# A minibinder across the surface of a NusG-like domain

The binder covers a broad surface of a bacterial NusG-like N-terminal domain-containing protein: a hydrophobic, aromatic-rich patch built from strands, loops and a flanking helix, and a protruding loop that carries charged residues. The binder has 93 residues, with two helices and a C-terminal tail facing the target.

Target sequence: MYKWYVLYCNSQDIQRISRRTEDLGVEVFCPRYIKVTPRTDCRAVRQEEKPLFPSYLFLRFDVNVVHTSTITSIPGAHGFVSFGAAPCTVPESVITAIECARLLALNPDEDIFECRNISPDLLLKIQELSQIRTPLQRQVAFSRLLQNQ

Starting binder: SDNLTPEQKEELRAMGIFLPFLREHKRVLEEDLQETLDLQEEAGDKYEDDFEMSKEMLRRQIRELQRMIKKMEKAMRKMSPNIQDFMPQVRGQ

The two are predicted to dock like this:
């Protein structure tokens, strides 16, 4: 059965390890953000895509098809995030929560405080979301709310 | 751990998986903020409004991540006093 796992690796080796694991038939998820930096020599900005989590790759594969030891033998791959001896599987809700965290934390143009056209309906729905006690469920509901705008 | 339902254990494990990712990205933004401060020092008085806007955007993002981290830590501790049992480790297997 195909499951998501997390590989901890050297940040400078992320692209090479991604390609090597893709060649093994592994699906790779490496979420990225846009780093925006003012230039010092003119009135402009420099934009650069960077990994959200520089030391981590999310890998989807079946451990009976591709052995974890095959992946950890790649230079720069240190090991899988595990509970005890077994690599942990990552629920789809966590993948969605990572995307929500990116939308809330890394995209200030989506900041409710600075949004000029926030409707009263949106504000009421955000207030309803604050009653959700589970942080992951709240982040998922918020992401869905923003996507429906 | 012995007094938790299977559903509570799964929720704690999901939070324990997610929490390190929030912390990692907060660290990345803190590095970006430091780089912006270093670049502003290099630029002197030039483009101050651009640098102030960049710094404020980064600070807001860092505050929001810290708030989410704090809320998640609190939620985990309410469910179990031994949250370390639900924090995964890196295994070189």
């Amino acid at each position: 059965m195909y499951k998501w796992y997390v590989l901890y690796c050297n940040s400078q080796d992320i692209q090479r390890i991604s390609r090597r694991t893709e060649d093994l038939g592994v699906e790779v998820f490496c979420p990225r953000y846009i780093k925006v930096t003012p230039r010092t020599d003119c009135r402009a900005v420099r934009q650069e895509e960077k990994p959200l989590f520089p030391s981590y790759l999310f890998l989807r594969f079946d451990v009976n098809v591709v052995h974890t030891s095959t992946i950890t033998s790649i230079p720069g791959a240190h090991g899988f995030v595990s509970f005890g001896a077994a690599p942990c599987t990552v629920p789809e809700s966590v993948i969605t929560a990572i995307e929500c965290a990116r939308l809330l934390a890394l995209n200030p143009d989506e900041d409710i405080f600075e949004c000029r056209n926030i409707s009263p309906d949106l504000l009421l729905k955000i207030q309803e979301l604050s009653q959700i006690r589970t942080p992951l469920q709240r982040q998922v509901a918020f992401s869905r709310l923003l996507q429906n705008q | 751990s012995d007094n938790l339902t299977p559903e509570q254990k799964e929720e704690l494990r999901a939070m324990g998986i997610f929490l390190p990712f929030l912390r990692e990205h907060k660290r990345v933004l803190e590095e970006d903020l430091q780089e912006t401060l270093d670049l502003q020092e290099e630029a002197g008085d030039k483009y101050e409004d651009d640098f102030e806007m960049s710094k404020e955007m980064l600070r807001r993002q860092i505050r929001e991540l810290q708030r989410m981290i704090k809320k998640m830590e609190k939620a985990m501790r309410k469910m179990s006093p031994n949250i370390q049992d639900f924090m995964p480790q890196v295994r070189g297997q």

All structures and binding effects described here are computed, not measured. Each design is made from the running best, initially the starting binder, and compared with it.

## 1. V28L and M68F

For binding to the target, V28L with M68F is predicted to be harmful. On the binder's first helix, Leu28 meets the same target residues as valine, Tyr33 and Pro54. On the second, Met68 only grazes the target and Phe68 finds no steady partner, so the added bulk seems to buy little.

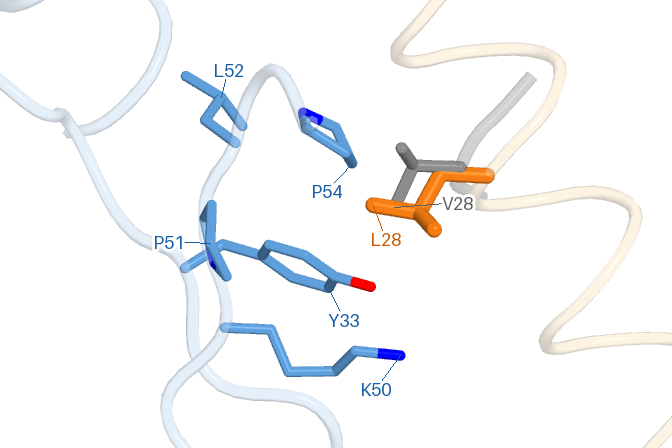
V28L near target Tyr33 and Pro54, with the old side chain gray, the new one orange and target residues blue. Dashes in these pictures mark polar contacts in a single prediction; the text goes by what most predictions agree on, which may be fewer bonds.

## 2. M87I and R91P

Against the target, M87I with R91P makes for a far better predicted binder. In the tail, residue 87 just brushes target Phe83 either way. Arg91's hydrogen bonds to the target backbone at Phe80 and Gly84 give way to proline packing against Tyr8, Gly79, Phe80 and Val81. The ring may seat and stiffen the tail, though neither change is tested alone. Both carry forward.

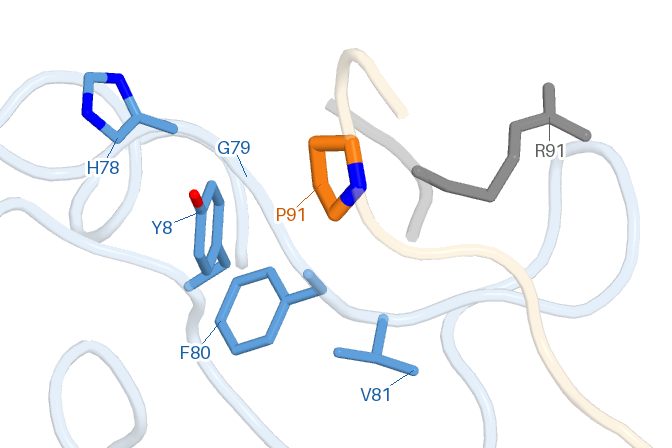
R91P near target Tyr8 and His78 to Val81, with the old binder laid onto the new pose.

## 3. Y47W and P88W

Predicted binding by the Y47W, P88W variant trails far behind that of the running best. Between the binder's helices, Trp47 keeps tyrosine's contacts with target Thr40 to Arg43. In the tail, Trp88 leaves target Phe83 and reaches Val6, Thr89 and Val90, while binder Gln89 loses its backbone hydrogen bond to target Ser82. The bulky indole may displace the tail.

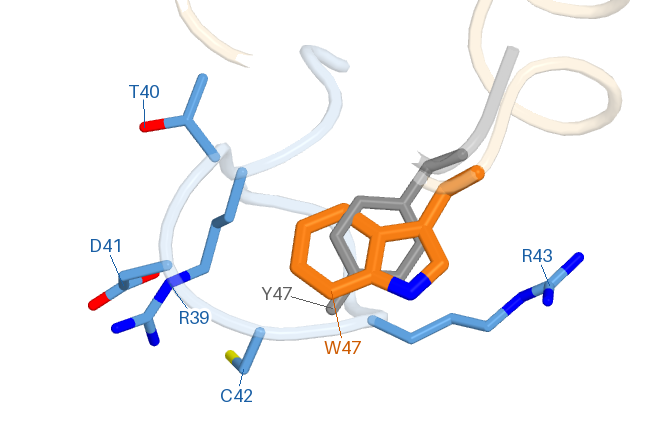
Y47W beside target Arg39 to Arg43.

## 4. P88Y

P88Y alone yields a much looser binder in the prediction. Tyr88 retains proline's target partners, Val81, Phe83 and Cys88, but binder Ile17 loses its contact with that phenylalanine. Together with the previous design, this suggests that the tail needs proline's compactness or backbone restraint here.

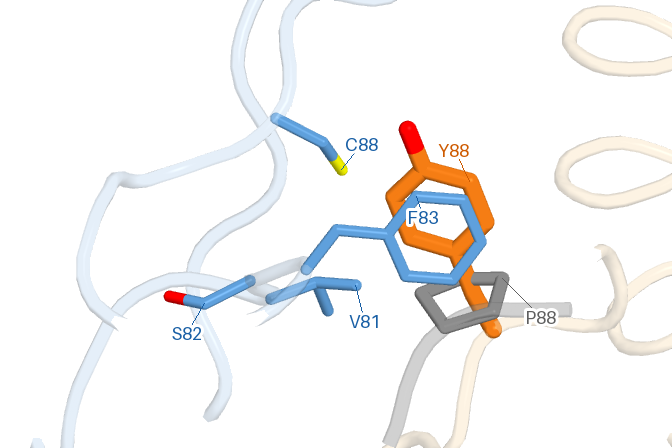
P88Y near target Val81, Phe83 and Cys88, with the old binder laid onto the new pose.

## 5. D50E and Q89F

The computed effect of D50E with Q89F on binding is negative. Glu50, on the second helix, preserves the salt bridge to target Arg43, and Phe89 keeps the backbone bond to target Ser82 without adding packing. Elsewhere, binder Arg13 loses its hydrogen bonds to target Thr89, but the local contacts do not explain the decline.

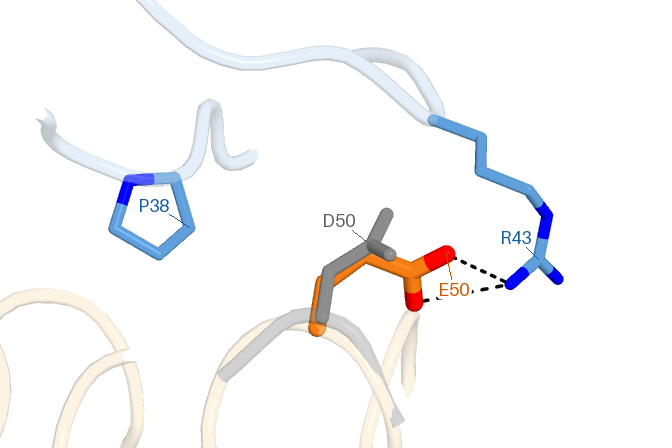
D50E beside target Pro38 and Arg43.

## 6. L39E and P91F

L39E with P91F is predicted to be very harmful to binding. On the first helix, Leu39 rests on target Thr40, which glutamate hardly reaches. Phe91 keeps target Tyr8 and Gly79 and gains a backbone hydrogen bond to Tyr56, but gives up Phe80 and Val81. The salt bridges to target Arg43 also disappear, so both ends of the interface may suffer.

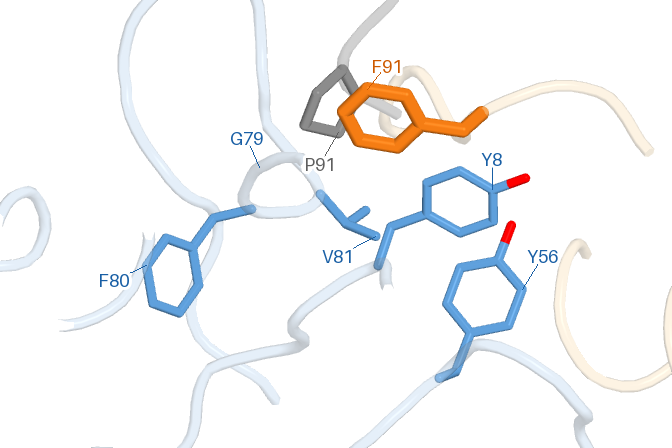
P91F near target Tyr8, Tyr56 and Gly79 to Val81, with the old binder laid onto the new pose.

## 7. E64F

E64F makes for a better predicted binder. Glu64, on the second helix, only skims target Phe113, whereas phenylalanine lies against Leu104, Ala105 and Phe113. An aromatic ring plausibly suits this nonpolar patch better than a carboxylate, which is costly to strip of water. The change carries forward.

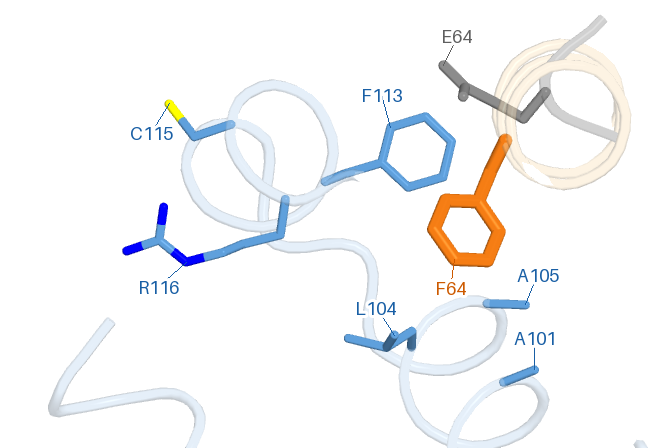
E64F among target Leu104, Ala105 and Phe113.

## 8. F21R

Modelled binding by the F21R variant falls far short of the running best. Phe21, on the first helix, nests among target Val6, Phe53, Tyr56 and Phe58. The variant cannot be placed reliably, so its contacts are unknown, but a charge is probably unwelcome in this hydrophobic cluster.

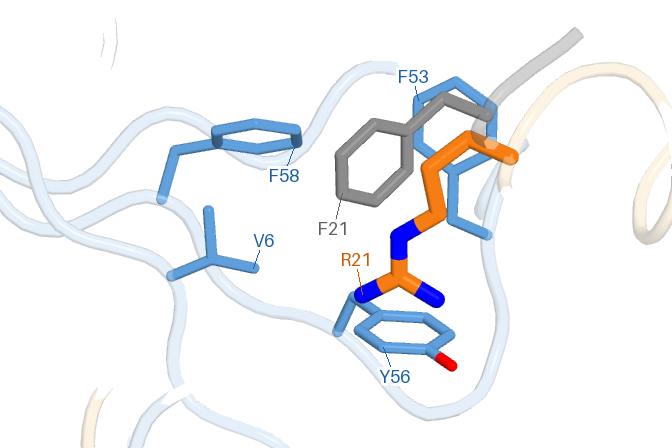
F21R near target Val6, Phe53, Tyr56 and Phe58, with the variant laid onto the earlier pose.

## 9. F18D and H25N

F18D with H25N is expected to yield a far looser binder. In the running best's first helix, Phe18 covers target Val94, Ala97 and Ile98, while His25 touches target Tyr33, Leu52 and Phe53. No trustworthy pose emerges for the variant. Aspartate facing a nonpolar helix is a likely liability, though the two effects cannot be separated.

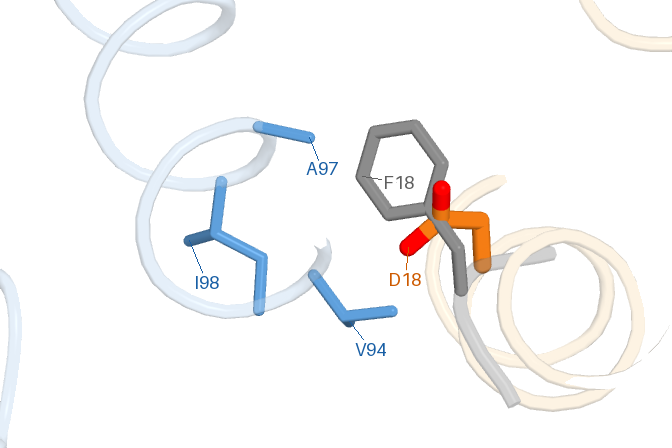
F18D near target Val94, Ala97 and Ile98, with the variant laid onto the earlier pose.

## 10. I17K and F21E

The predicted effect of I17K with F21E is strongly negative. Binder Ile17 ordinarily lies against target Phe83 and Val90, one helical turn from binder Phe21 in its aromatic cluster. The variant's placement is uncertain; presumably neither charge can substitute for that hydrophobic packing.

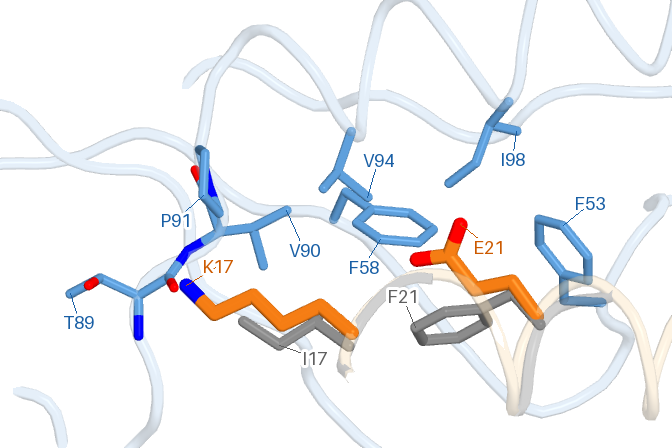
I17K and F21E near target Phe53, Phe58 and Val90, with the variant laid onto the earlier pose.

## 11. H25W

For predicted binding, H25W is essentially inconsequential. Tryptophan stays on target Leu52 but trades histidine's hydrogen bond to that backbone, and its contacts with Tyr33 and Phe53, for packing against Ala101, Arg102 and Ala105. Gains and losses apparently cancel, and histidine stays.

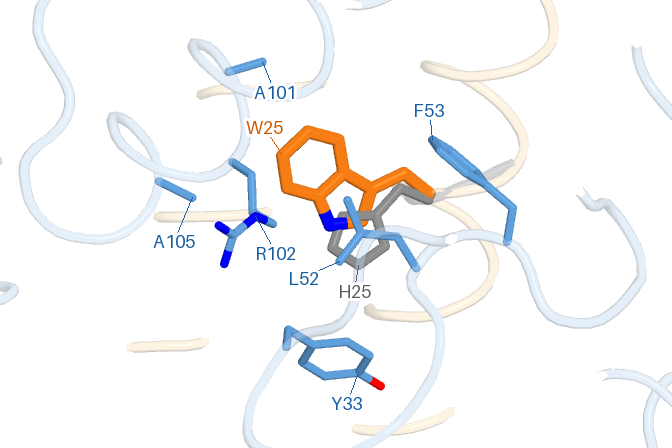
H25W among target Tyr33, Leu52, Ala101 and Arg102.

## 12. F21L and Y47K

F21L with Y47K makes for a much worse modelled binder. Leu21 still meets the target's aromatic cluster but no longer reaches Val6. Lys47 replaces tyrosine's broad packing with a contact to target Arg39 and hydrogen bonds to that loop's backbone, and the binder's first helix loses target Thr40. Poorer packing at either site could be responsible.

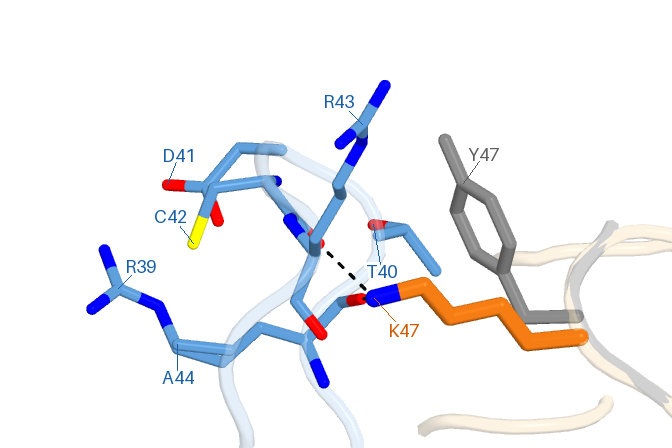
Y47K beside target Arg39 to Ala44.

## 13. F21Y and M68R

Computed binding by the F21Y, M68R variant trails that of the running best. Tyr21 keeps its aromatic partners and exchanges target Val6 for Ile98. Residue 68 leaves target Ala101 and Ile118 for Cys115. Both changes add polarity at nonpolar contacts, which may be the cost.

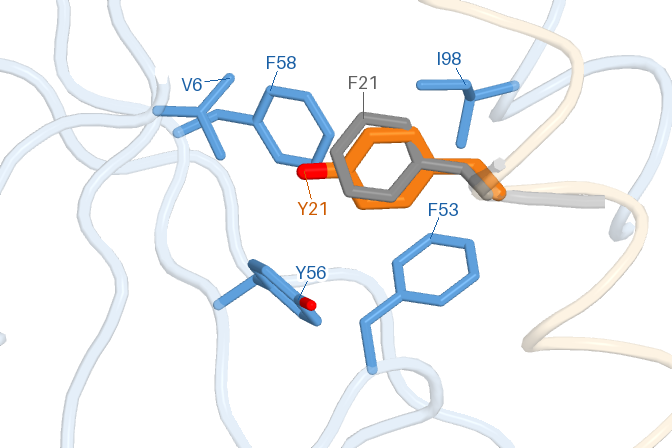
F21Y among target Val6, Phe53, Tyr56, Phe58 and Ile98.

## 14. I17N and R60K

I17N with R60K yields a far looser binder in the model. Asn17 hydrogen-bonds to the backbone of target Thr89 but abandons isoleucine's partners, Phe83 and Val90. On the second helix, Lys60 reaches target Pro108, where arginine had no stable contact. Lost hydrophobic packing seems the likelier cause, although it is not isolated.

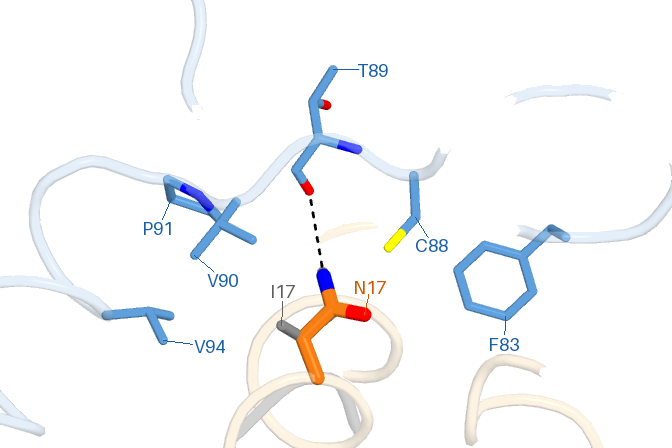
I17N near target Phe83, Thr89 and Val90.

## 15. P20H and D50V

The predicted effect of P20H with D50V is positive. Binder Pro20 has no lasting target contact, whereas His20 hydrogen-bonds to target Tyr56; removing proline may also steady the first helix. Val50 exchanges the salt bridge to target Arg43 for nonpolar contact with Pro38. Either could supply the gain, and both carry forward.

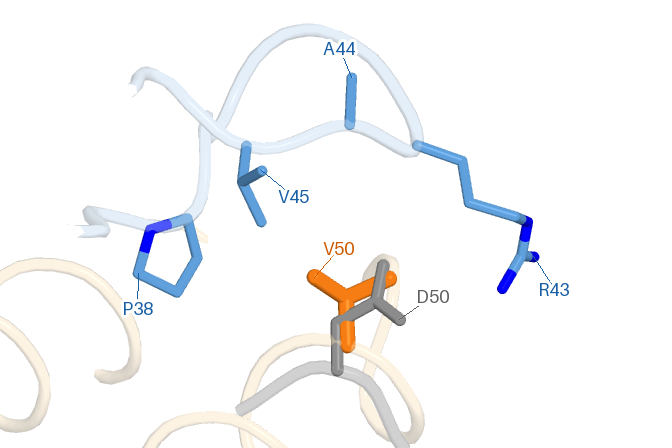
D50V beside target Pro38 and Arg43 to Val45.

## 16. R13K and L22M

R13K with L22M is predicted to matter little for binding. On the first helix, Lys13 leans on target Phe83 as arginine does, and Met22 firms up leucine's glancing contact with target Ala101. Both changes largely preserve the chemistry, and neither is kept.

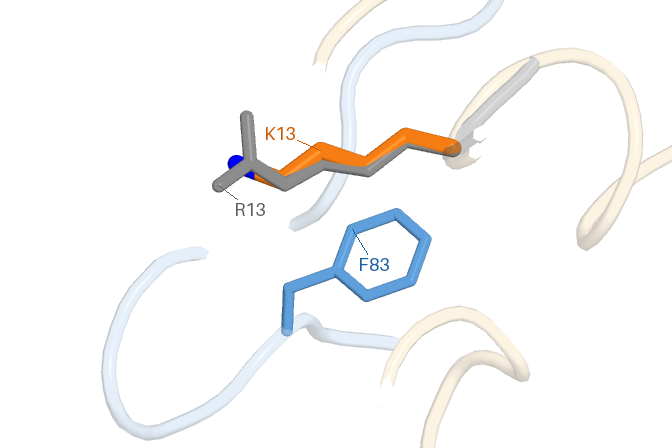
R13K beside target Phe83.

## 17. Y47H

Y47H makes for a roughly unchanged predicted binder. The smaller ring keeps target Cys42 and Arg43 but releases Thr40 and Asp41. A new salt bridge from binder Lys71 to target Glu114 may compensate, or the lost contacts may be dispensable. Tyrosine stays.

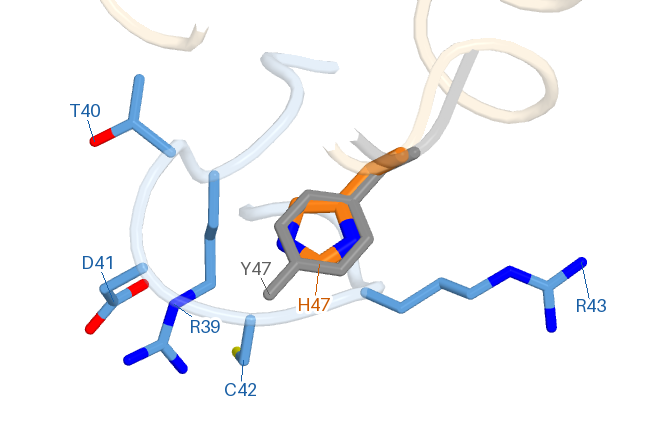
Y47H beside target Arg39 to Arg43.

## The overall best design

The best design combines P20H, D50V, E64F, M87I and R91P. It is predicted to bind far better than the start, with a confidently modelled interface.

Its sequence: SDNLTPEQKEELRAMGIFLHFLREHKRVLEEDLQETLDLQEEAGDKYEDVFEMSKEMLRRQIRFLQRMIKKMEKAMRKMSPNIQDFIPQVPGQ

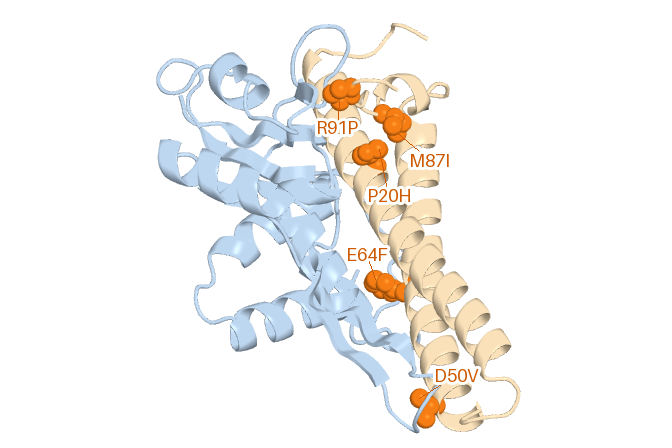
The final complex, with the target pale blue, the binder pale orange and side chains that differ from the start as orange spheres.

## What this target wants

The predictions favor a hydrophobic stripe on the binder's first helix: Ile17 against target Phe83 and Val90, Phe18 against target Ala97 and Ile98, and Phe21 in the aromatic cluster. They also favor binder Phe64 over target Leu104 and Ala105, and compact prolines at tail positions 88 and 91. A hydrogen-bonding histidine at binder position 20 and a small nonpolar valine at 50 are favored as a pair, just as Pro91 is supported only alongside Ile87.

Binder position 25 accepts histidine or tryptophan, and 47 tyrosine or histidine. The predictions argue against charged or polar residues in the hydrophobic stripe and large aromatics in place of the tail prolines, with the cleanest evidence at positions 21 and 88.